The binder covered a largely helical surface of an HPt domain-containing protein from Imperialibacter, where a patch of aromatic and aliphatic side chains lay beside an acidic loop. None of the binders described here was made or assayed, so every structure and every effect on binding is a prediction.

Target sequence: MNTAVTLEQPKPLNIDFSIYTDDDQEFKKELCLLLVDNVKELHAALQESVQAGNLATFSATCHKVAVSIDMIDDHHVNTLIEKVKDAFYAQHPLLIAQYTSRLSAALLQLVIDIEAEIAMR

Starting minibinder, 90 residues: SSEEDREVIKELIEKVEELIEGIGEGIDEEELAEQVRELKEDMRERMGGRLRPFDFELEPDTVNGQMLALLKRLLEVALKRLKEELEEEQ

Structure prediction before any mutation:
């Protein structure tokens, strides 16, 4: 019996890069690096808001990186962002814990997915 | 008409070129956001489905050096597409 550490597998992004970059691979790499940085910042802001017990940092960072989140247009991530906000507004501890955990995992997976796009060329 | 389409494309080219130049010269963030919004609306209304504008909203308080570099690259792509479209309308 083995209990291998489950590695997160890259998933295809929904982004149609040709909308933004045509076939410019250097621009695509630059865009992906920007997206990764912004998603990591959002993930850190989520963790800070969970620790602080309020949305202040998370909401400010959502606003700051809104362009990147819009470009990524990941329905799962977007839904979880709204669920986290709703759970905090409702002051519902179990839903806060549930949705912040799910969003944290989704953001980390999104970084993996974008980094795979950088490696593909 | 073909002549009207060429004039629309030329006007959009000029608007994009002015915006690229403005970014290089330090355009005010509120003016940038307004001009990007107007450009997106003009492209959507006047080009139909022939050129797709970027799908994001730009807020003035999110503009930084990284965003300016991204916008300049996006506008350069838009400029290339408009110039190619102008050649096809000859």
């Amino acid at each position: 019996m083995n209990t291998a550490v489950t590695l997160e597998q890259p998933k295809p992004l929904n982004i149609d890069f040709s909308i933004y970059t045509d076939d410019d691979q250097e621009f695509k790499k630059e865009l992906c690096l920007l997206l990764v940085d912004n998603v990591k910042e959002l993930h850190a802001a989520l963790q800070e808001s969970v620790q602080a017990g309020n949305l202040a940092t998370f909401s400010a960072t959502c606003h700051k990186v809104a362009v990147s989140i819009d470009m990524i247009d990941d329905h799962h991530v977007n839904t979880l962002i709204e669920k986290v906000k709703d759970a905090f507004y409702a002051q519902h501890p179990l839903l806060i814990a549930q949705y912040t955990s799910r969003l944290s995992a989704a953001l980390l997976q999104l970084v993996i997915d974008i980094e795979a796009e950088i490696a593909m060329r | 008409s073909s002549e009207e389409d060429r004039e629309v494309i030329k006007e959009l080219i000029e608007k994009v070129e002015e915006l690229i130049e403005g970014i290089g010269e330090g355009i005010d963030e509120e003016e940038l956001a307004e001009q990007v919004r107007e450009l997106k609306e003009d492209m959507r209304e006047r080009m139909g489905g022939r050129l797709r504008p970027f799908d994001f909203e730009l807020e003035p308080d999110t503009v930084n050096g990284q965003m300016l570099a991204l916008l300049k690259r996006l506008l350069e792509v838009a400029l290339k597409r408009l110039k190619e479209e102008l050649e096809e309308e000859q």

Helix 3 of the binder laid L70, L74 and V77 against target F27, while its R73 and R81 paired with target carboxylates. The preceding binder loop placed F56 among target Y20, V67 and M71 and ran on past target H63. Each mutant was compared with its parent, the best design at that point.

The V77Q mutation was predicted to weaken binding and was not kept. Glutamine still lay against target F27, as valine had, but binder R81 lost its hydrogen bond to the backbone of target I19. A polar amide probably suited the aromatic neighbor less well than a compact hydrophobic group.

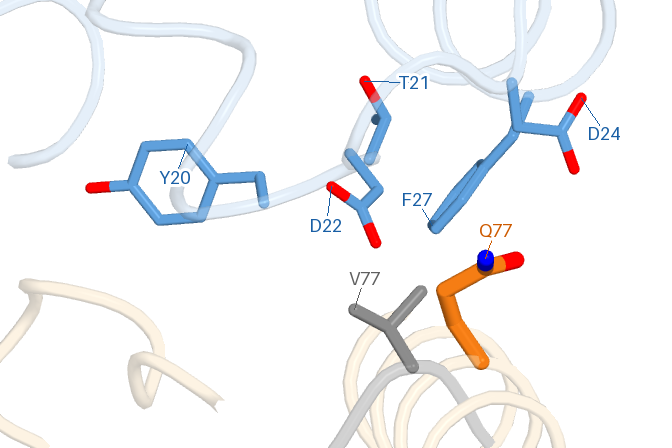
V77Q near target Y20, T21, D22, D24 and F27, with the old side chain in gray, the new one in orange and target residues in blue. In every panel, a dashed line is a polar contact in that particular model; the text counts only contacts that most of the models share.

The F56H/E57G mutant scored far below the parent. Binder F56 had sat among target Y20, V67 and M71, and E57 had grazed target V67 and D70, but the mutant could not be placed reliably. A more polar ring in a hydrophobic site, a loop loosened by glycine, or both may have been responsible.

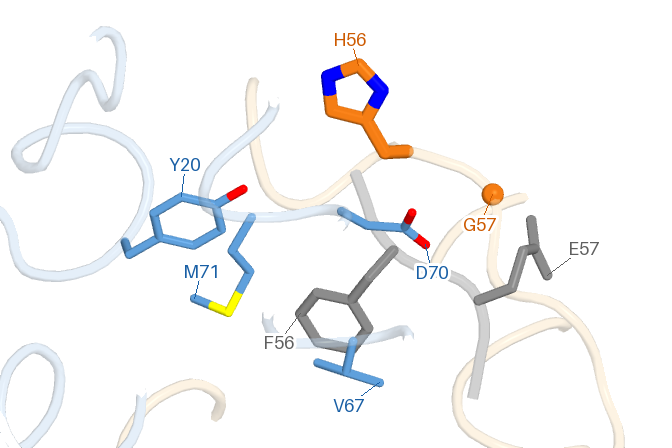
F56H and E57G laid onto the parent's pose, with target Y20, V67, D70 and M71.

Together, V77A and R81K were strongly disfavored by the calculation, and no dependable binding mode emerged. In the parent, V77 covered target F27, while R81 formed a salt bridge with target D22 and hydrogen bonds to the backbone of target S18 and I19. Alanine offers less surface, and lysine keeps the charge without arginine's spread of hydrogen-bond donors; either loss could have mattered.

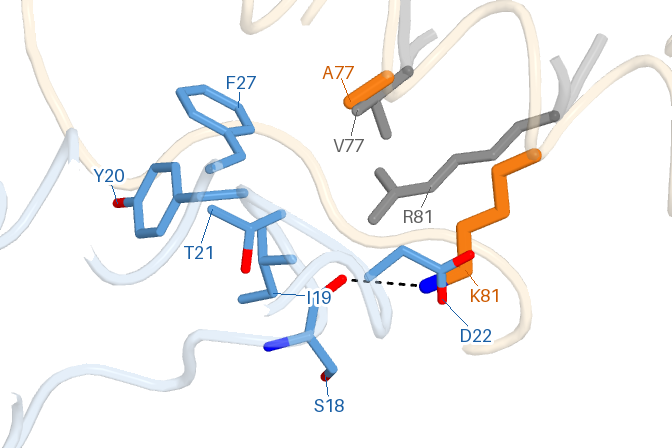
V77A and R81K with target S18, I19, Y20, T21, D22 and F27.

The G49D/E84R mutant was predicted to improve binding and became the parent. Binder loop position 49 made no lasting target contact before or after. In helix 3, E84 had made none either, whereas R84 just reached target D22. Exchanging a negative charge for a positive one near the acidic loop plausibly helped, although its effect was not separated from that of G49D.

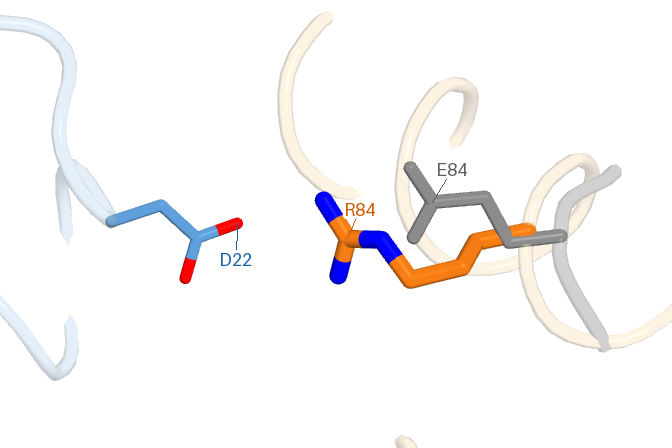
E84R beside target D22.

T62I scored about level with the parent and was not adopted. Threonine and isoleucine both rested against target H63, suggesting that this binder loop position had no particular need of a hydroxyl.

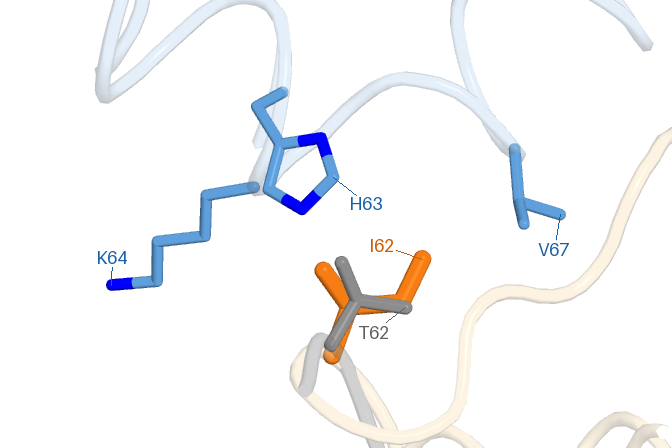
T62I with target H63, K64 and V67.

P53V was predicted to stabilize the complex and was carried forward. Neither residue engaged the target steadily, but relative to the parent, the adjacent binder R52 gained a salt bridge with target D16 and a hydrogen bond to target S18. Removing proline's backbone constraint may have let the loop settle more favorably, even though binder E59 lost contact with target H63.

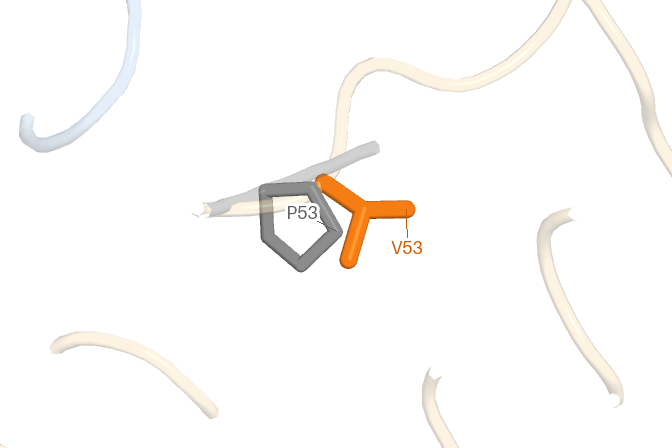
P53V, with no target residue near enough to be drawn.

Combining D61E with Q66F was predicted to impair binding severely, and left the binder's placement uncertain. In the parent, loop residue D61 had touched and hydrogen-bonded to target H63, while Q66 in helix 3 lay on target L34 and hydrogen-bonded to target N38. The longer glutamate may have misplaced its carboxylate, and a phenyl ring cannot replace an amide's hydrogen bond.

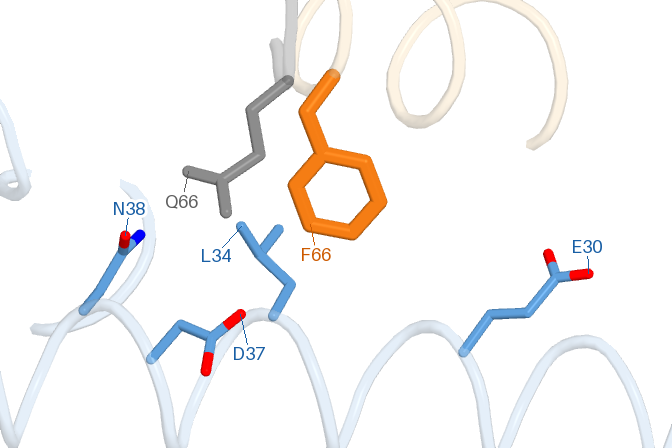
Q66F with target E30, L34, D37 and N38.

The Q66P/R81E mutant scored far below the parent and gave no trustworthy pose. It removed the glutamine that met target L34 and N38, and the arginine that held target S18, I19 and D22. Proline can disrupt a helix, and glutamate at binder position 81 would be expected to repel target D22, so either mutation offered an explanation.

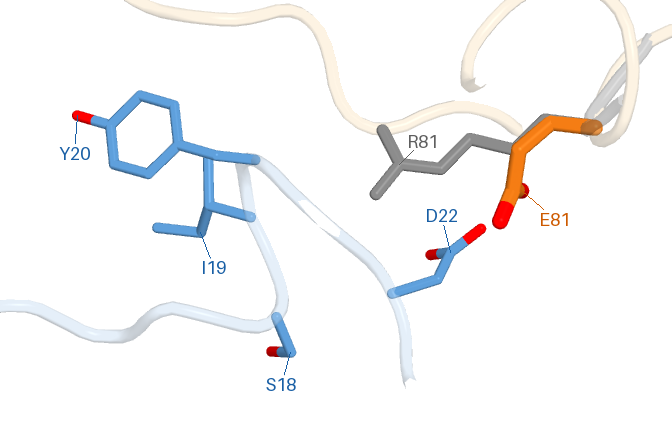
R81E laid onto the parent's pose, with target S18, I19, Y20 and D22.

The F54Y/K80M mutant was disfavored by the calculation. In the binder loop, tyrosine lay against target Y20 as phenylalanine had, and binder position 80 in helix 3 made no lasting target contact either way. The contacts did not explain the result, although the added hydroxyl or the loss of a positive charge might have played a part.

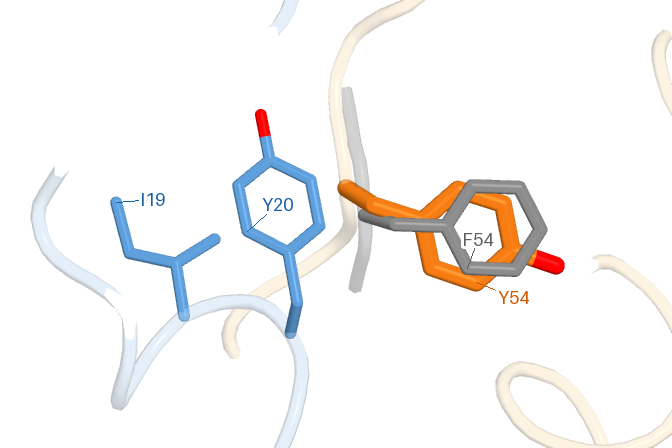
F54Y with target I19 and Y20.

R73H was predicted to destabilize the complex greatly. Histidine stayed against target F27 but lacked arginine's salt bridges with target D24 and E30, and binder L70 lost contact with target L34. A shorter, mostly neutral side chain apparently could not serve both the ring and the nearby acids.

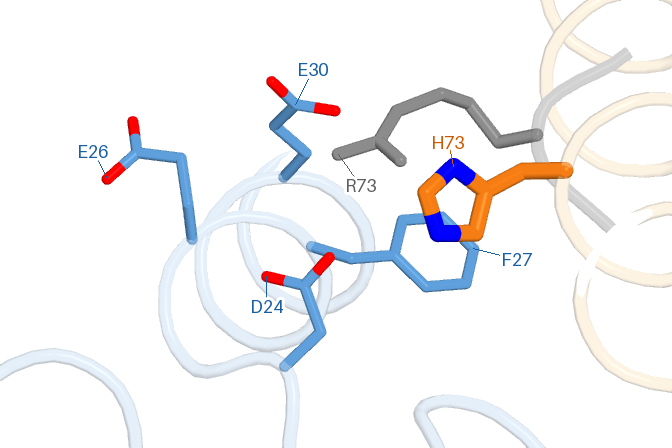
R73H with target D24, E26, F27 and E30.

L70V with L74F was strongly disfavored by the calculation. Binder L70 had rested on target F27 and L34, whereas valine only brushed these and target L31. Binder F74 kept leucine's contacts with target Y20 and F27 and added target L31 and M71. The binder loop gained backbone hydrogen bonds, but binder V77 shifted from target F27 to Y20, and binder R52 and R81 each lost a hydrogen bond. The altered side-chain sizes may have seated helix 3 less well despite the new contacts.

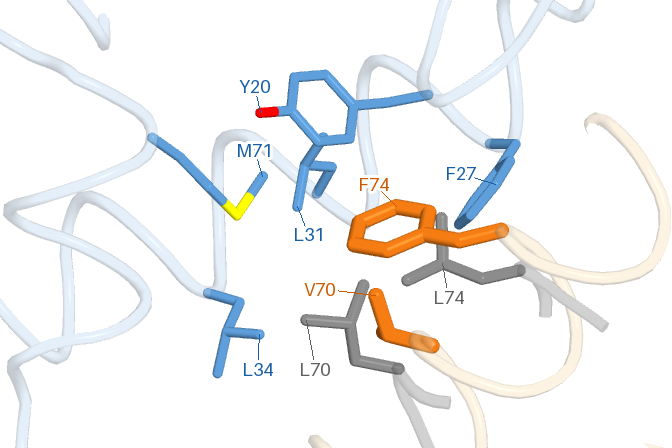
L70V and L74F with target Y20, F27, L31, L34 and M71.

L70Y scored far below the parent. Leucine had fitted against target F27 and L34, but no convincing complex was obtained with tyrosine. Its larger ring and hydroxyl were probably hard to accommodate in this hydrophobic site.

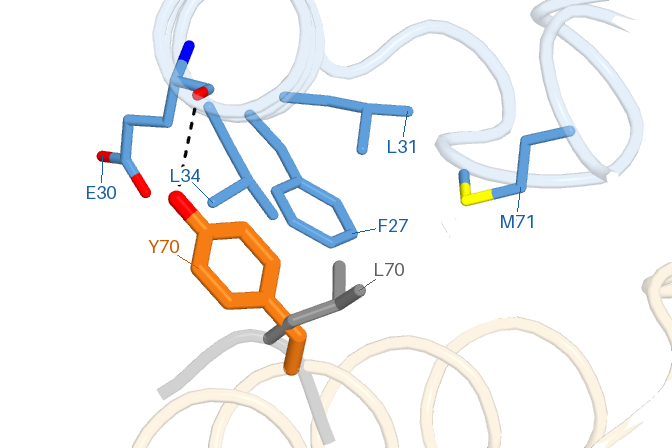
L70Y with target F27, E30, L31, L34 and M71.

R73L was predicted to weaken binding greatly. Leucine touched target F27, E30 and L31 but gave up the salt bridges with target D24 and E30. Neighboring contacts rearranged, with binder L70 leaving target F27 and binder E76 approaching the like-charged target E30. Taken with R73H, this suggested that packing could not replace arginine's charge pairing.

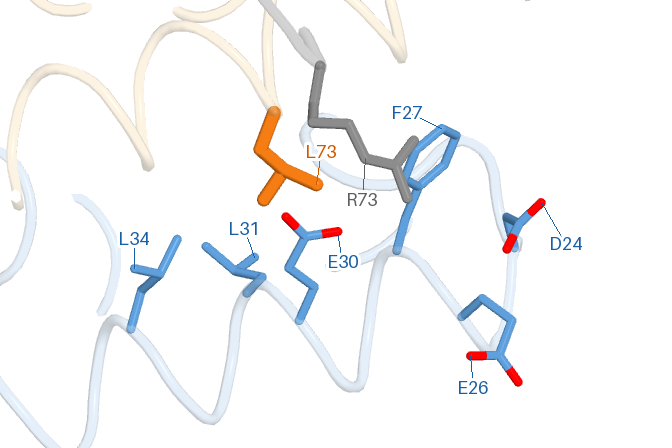
R73L with target D24, E26, F27, E30, L31 and L34.

The F54M/E57Q mutant scored below the parent. Methionine only skimmed target Y20, where phenylalanine had rested. Binder position 57, previously in slight contact with target V67, gained a backbone hydrogen bond to target D70, and binder E59 returned to target H63. The lost aromatic contact may have outweighed these gains.

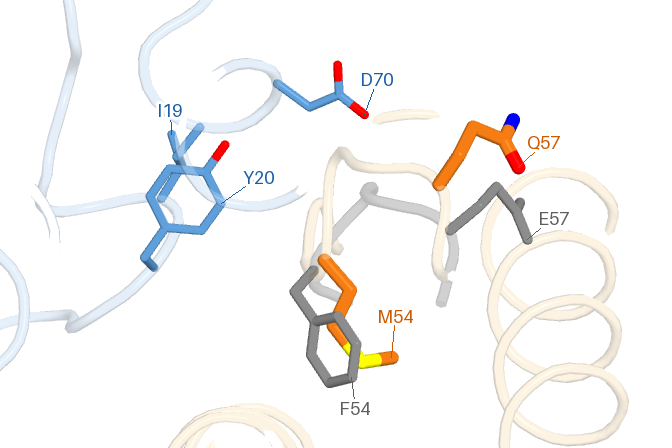
F54M and E57Q with target I19, Y20 and D70.

R52Q left predicted binding essentially unchanged and was not kept. Glutamine retained the contact with target I19 while losing the salt bridge with target D16 and the hydrogen bond to target S18. Those polar contacts therefore seemed dispensable, and were unlikely to explain the benefit of P53V.

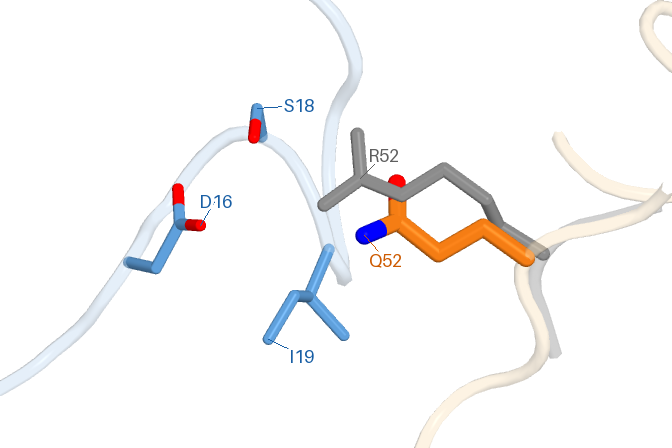
R52Q with target D16, S18 and I19.

A69K with L75S was predicted to strengthen binding, and this mutant became the parent. Neither helix 3 position contacted the target steadily, before or after. Elsewhere, binder E57 gained a backbone hydrogen bond to target D70, and binder E59 and R81 settled against target H63 and D22, respectively. Binder R52 lost its polar contacts and binder F54 left target Y20. The benefit appeared indirect and could not be assigned to either mutation.

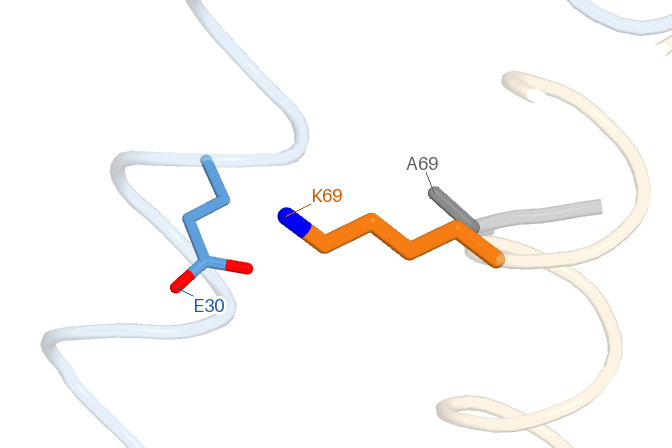
A69K near target E30.

L74S was predicted to impair binding severely. Leucine had covered target Y20 and F27, whereas serine made a hydrogen bond to the backbone of target Y20. Binder R73 and R81 also lost their salt bridges with target D24 and D22, respectively. The leucine probably both filled a hydrophobic space and helped position the helix.

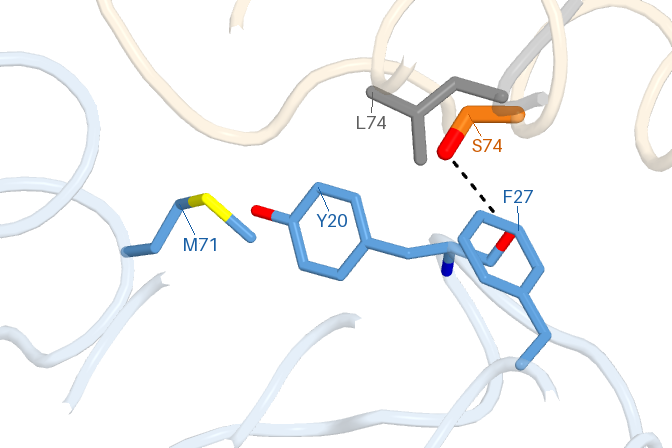
L74S with target Y20, F27 and M71.

The D55E/T62I mutant was predicted to destabilize the complex. Binder D55 had made a backbone hydrogen bond to target Y20, but glutamate only grazed target Y20, D70 and M71. Binder I62 kept the contact with target H63 and added target K64, while target D22 lost its packing with binder R81 and its salt bridge with binder R84. D55E was the likelier cause, since T62I alone had been neutral, albeit in an earlier parent.

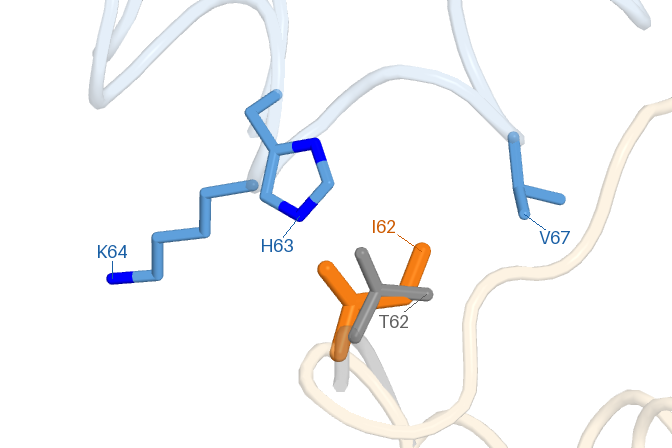
T62I beside target H63, K64 and V67.

The best design carried G49D, P53V, A69K, L75S and E84R. It scored far above the starting binder, and its interface was predicted with confidence.

Final sequence: SSEEDREVIKELIEKVEELIEGIGEGIDEEELAEQVRELKEDMRERMGDRLRVFDFELEPDTVNGQMLKLLKRLSEVALKRLKRELEEEQ

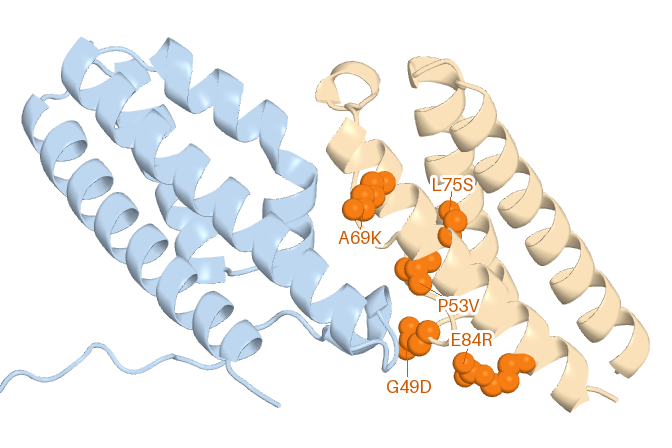
The final complex, with the target in pale blue, the binder in pale orange and side chains that differ from the start as orange spheres.

Overall, the predictions favored a binder that covered target Y20 and F27 with aliphatic side chains, namely leucine at positions 70 and 74 and valine at 77. Around these they favored arginines, with R73 reaching target D24 and E30, and R81 and R84 meeting target D22. The rest of the modelled interface, less directly tested, placed hydrophobic binder F56 and M67 on target V67, binder Q66 on target L34 and binder D61 on target H63, with loop backbone hydrogen bonds to target Y20 and D70. Binder positions 52 and 62 tolerated the single mutations tried. The calculation disfavored polar or resized side chains over the hydrophobic patch and loss of the arginines facing target D22, D24 and E30. The predicted gains came from mutations at or beyond the rim of the interface that left its central residues in place.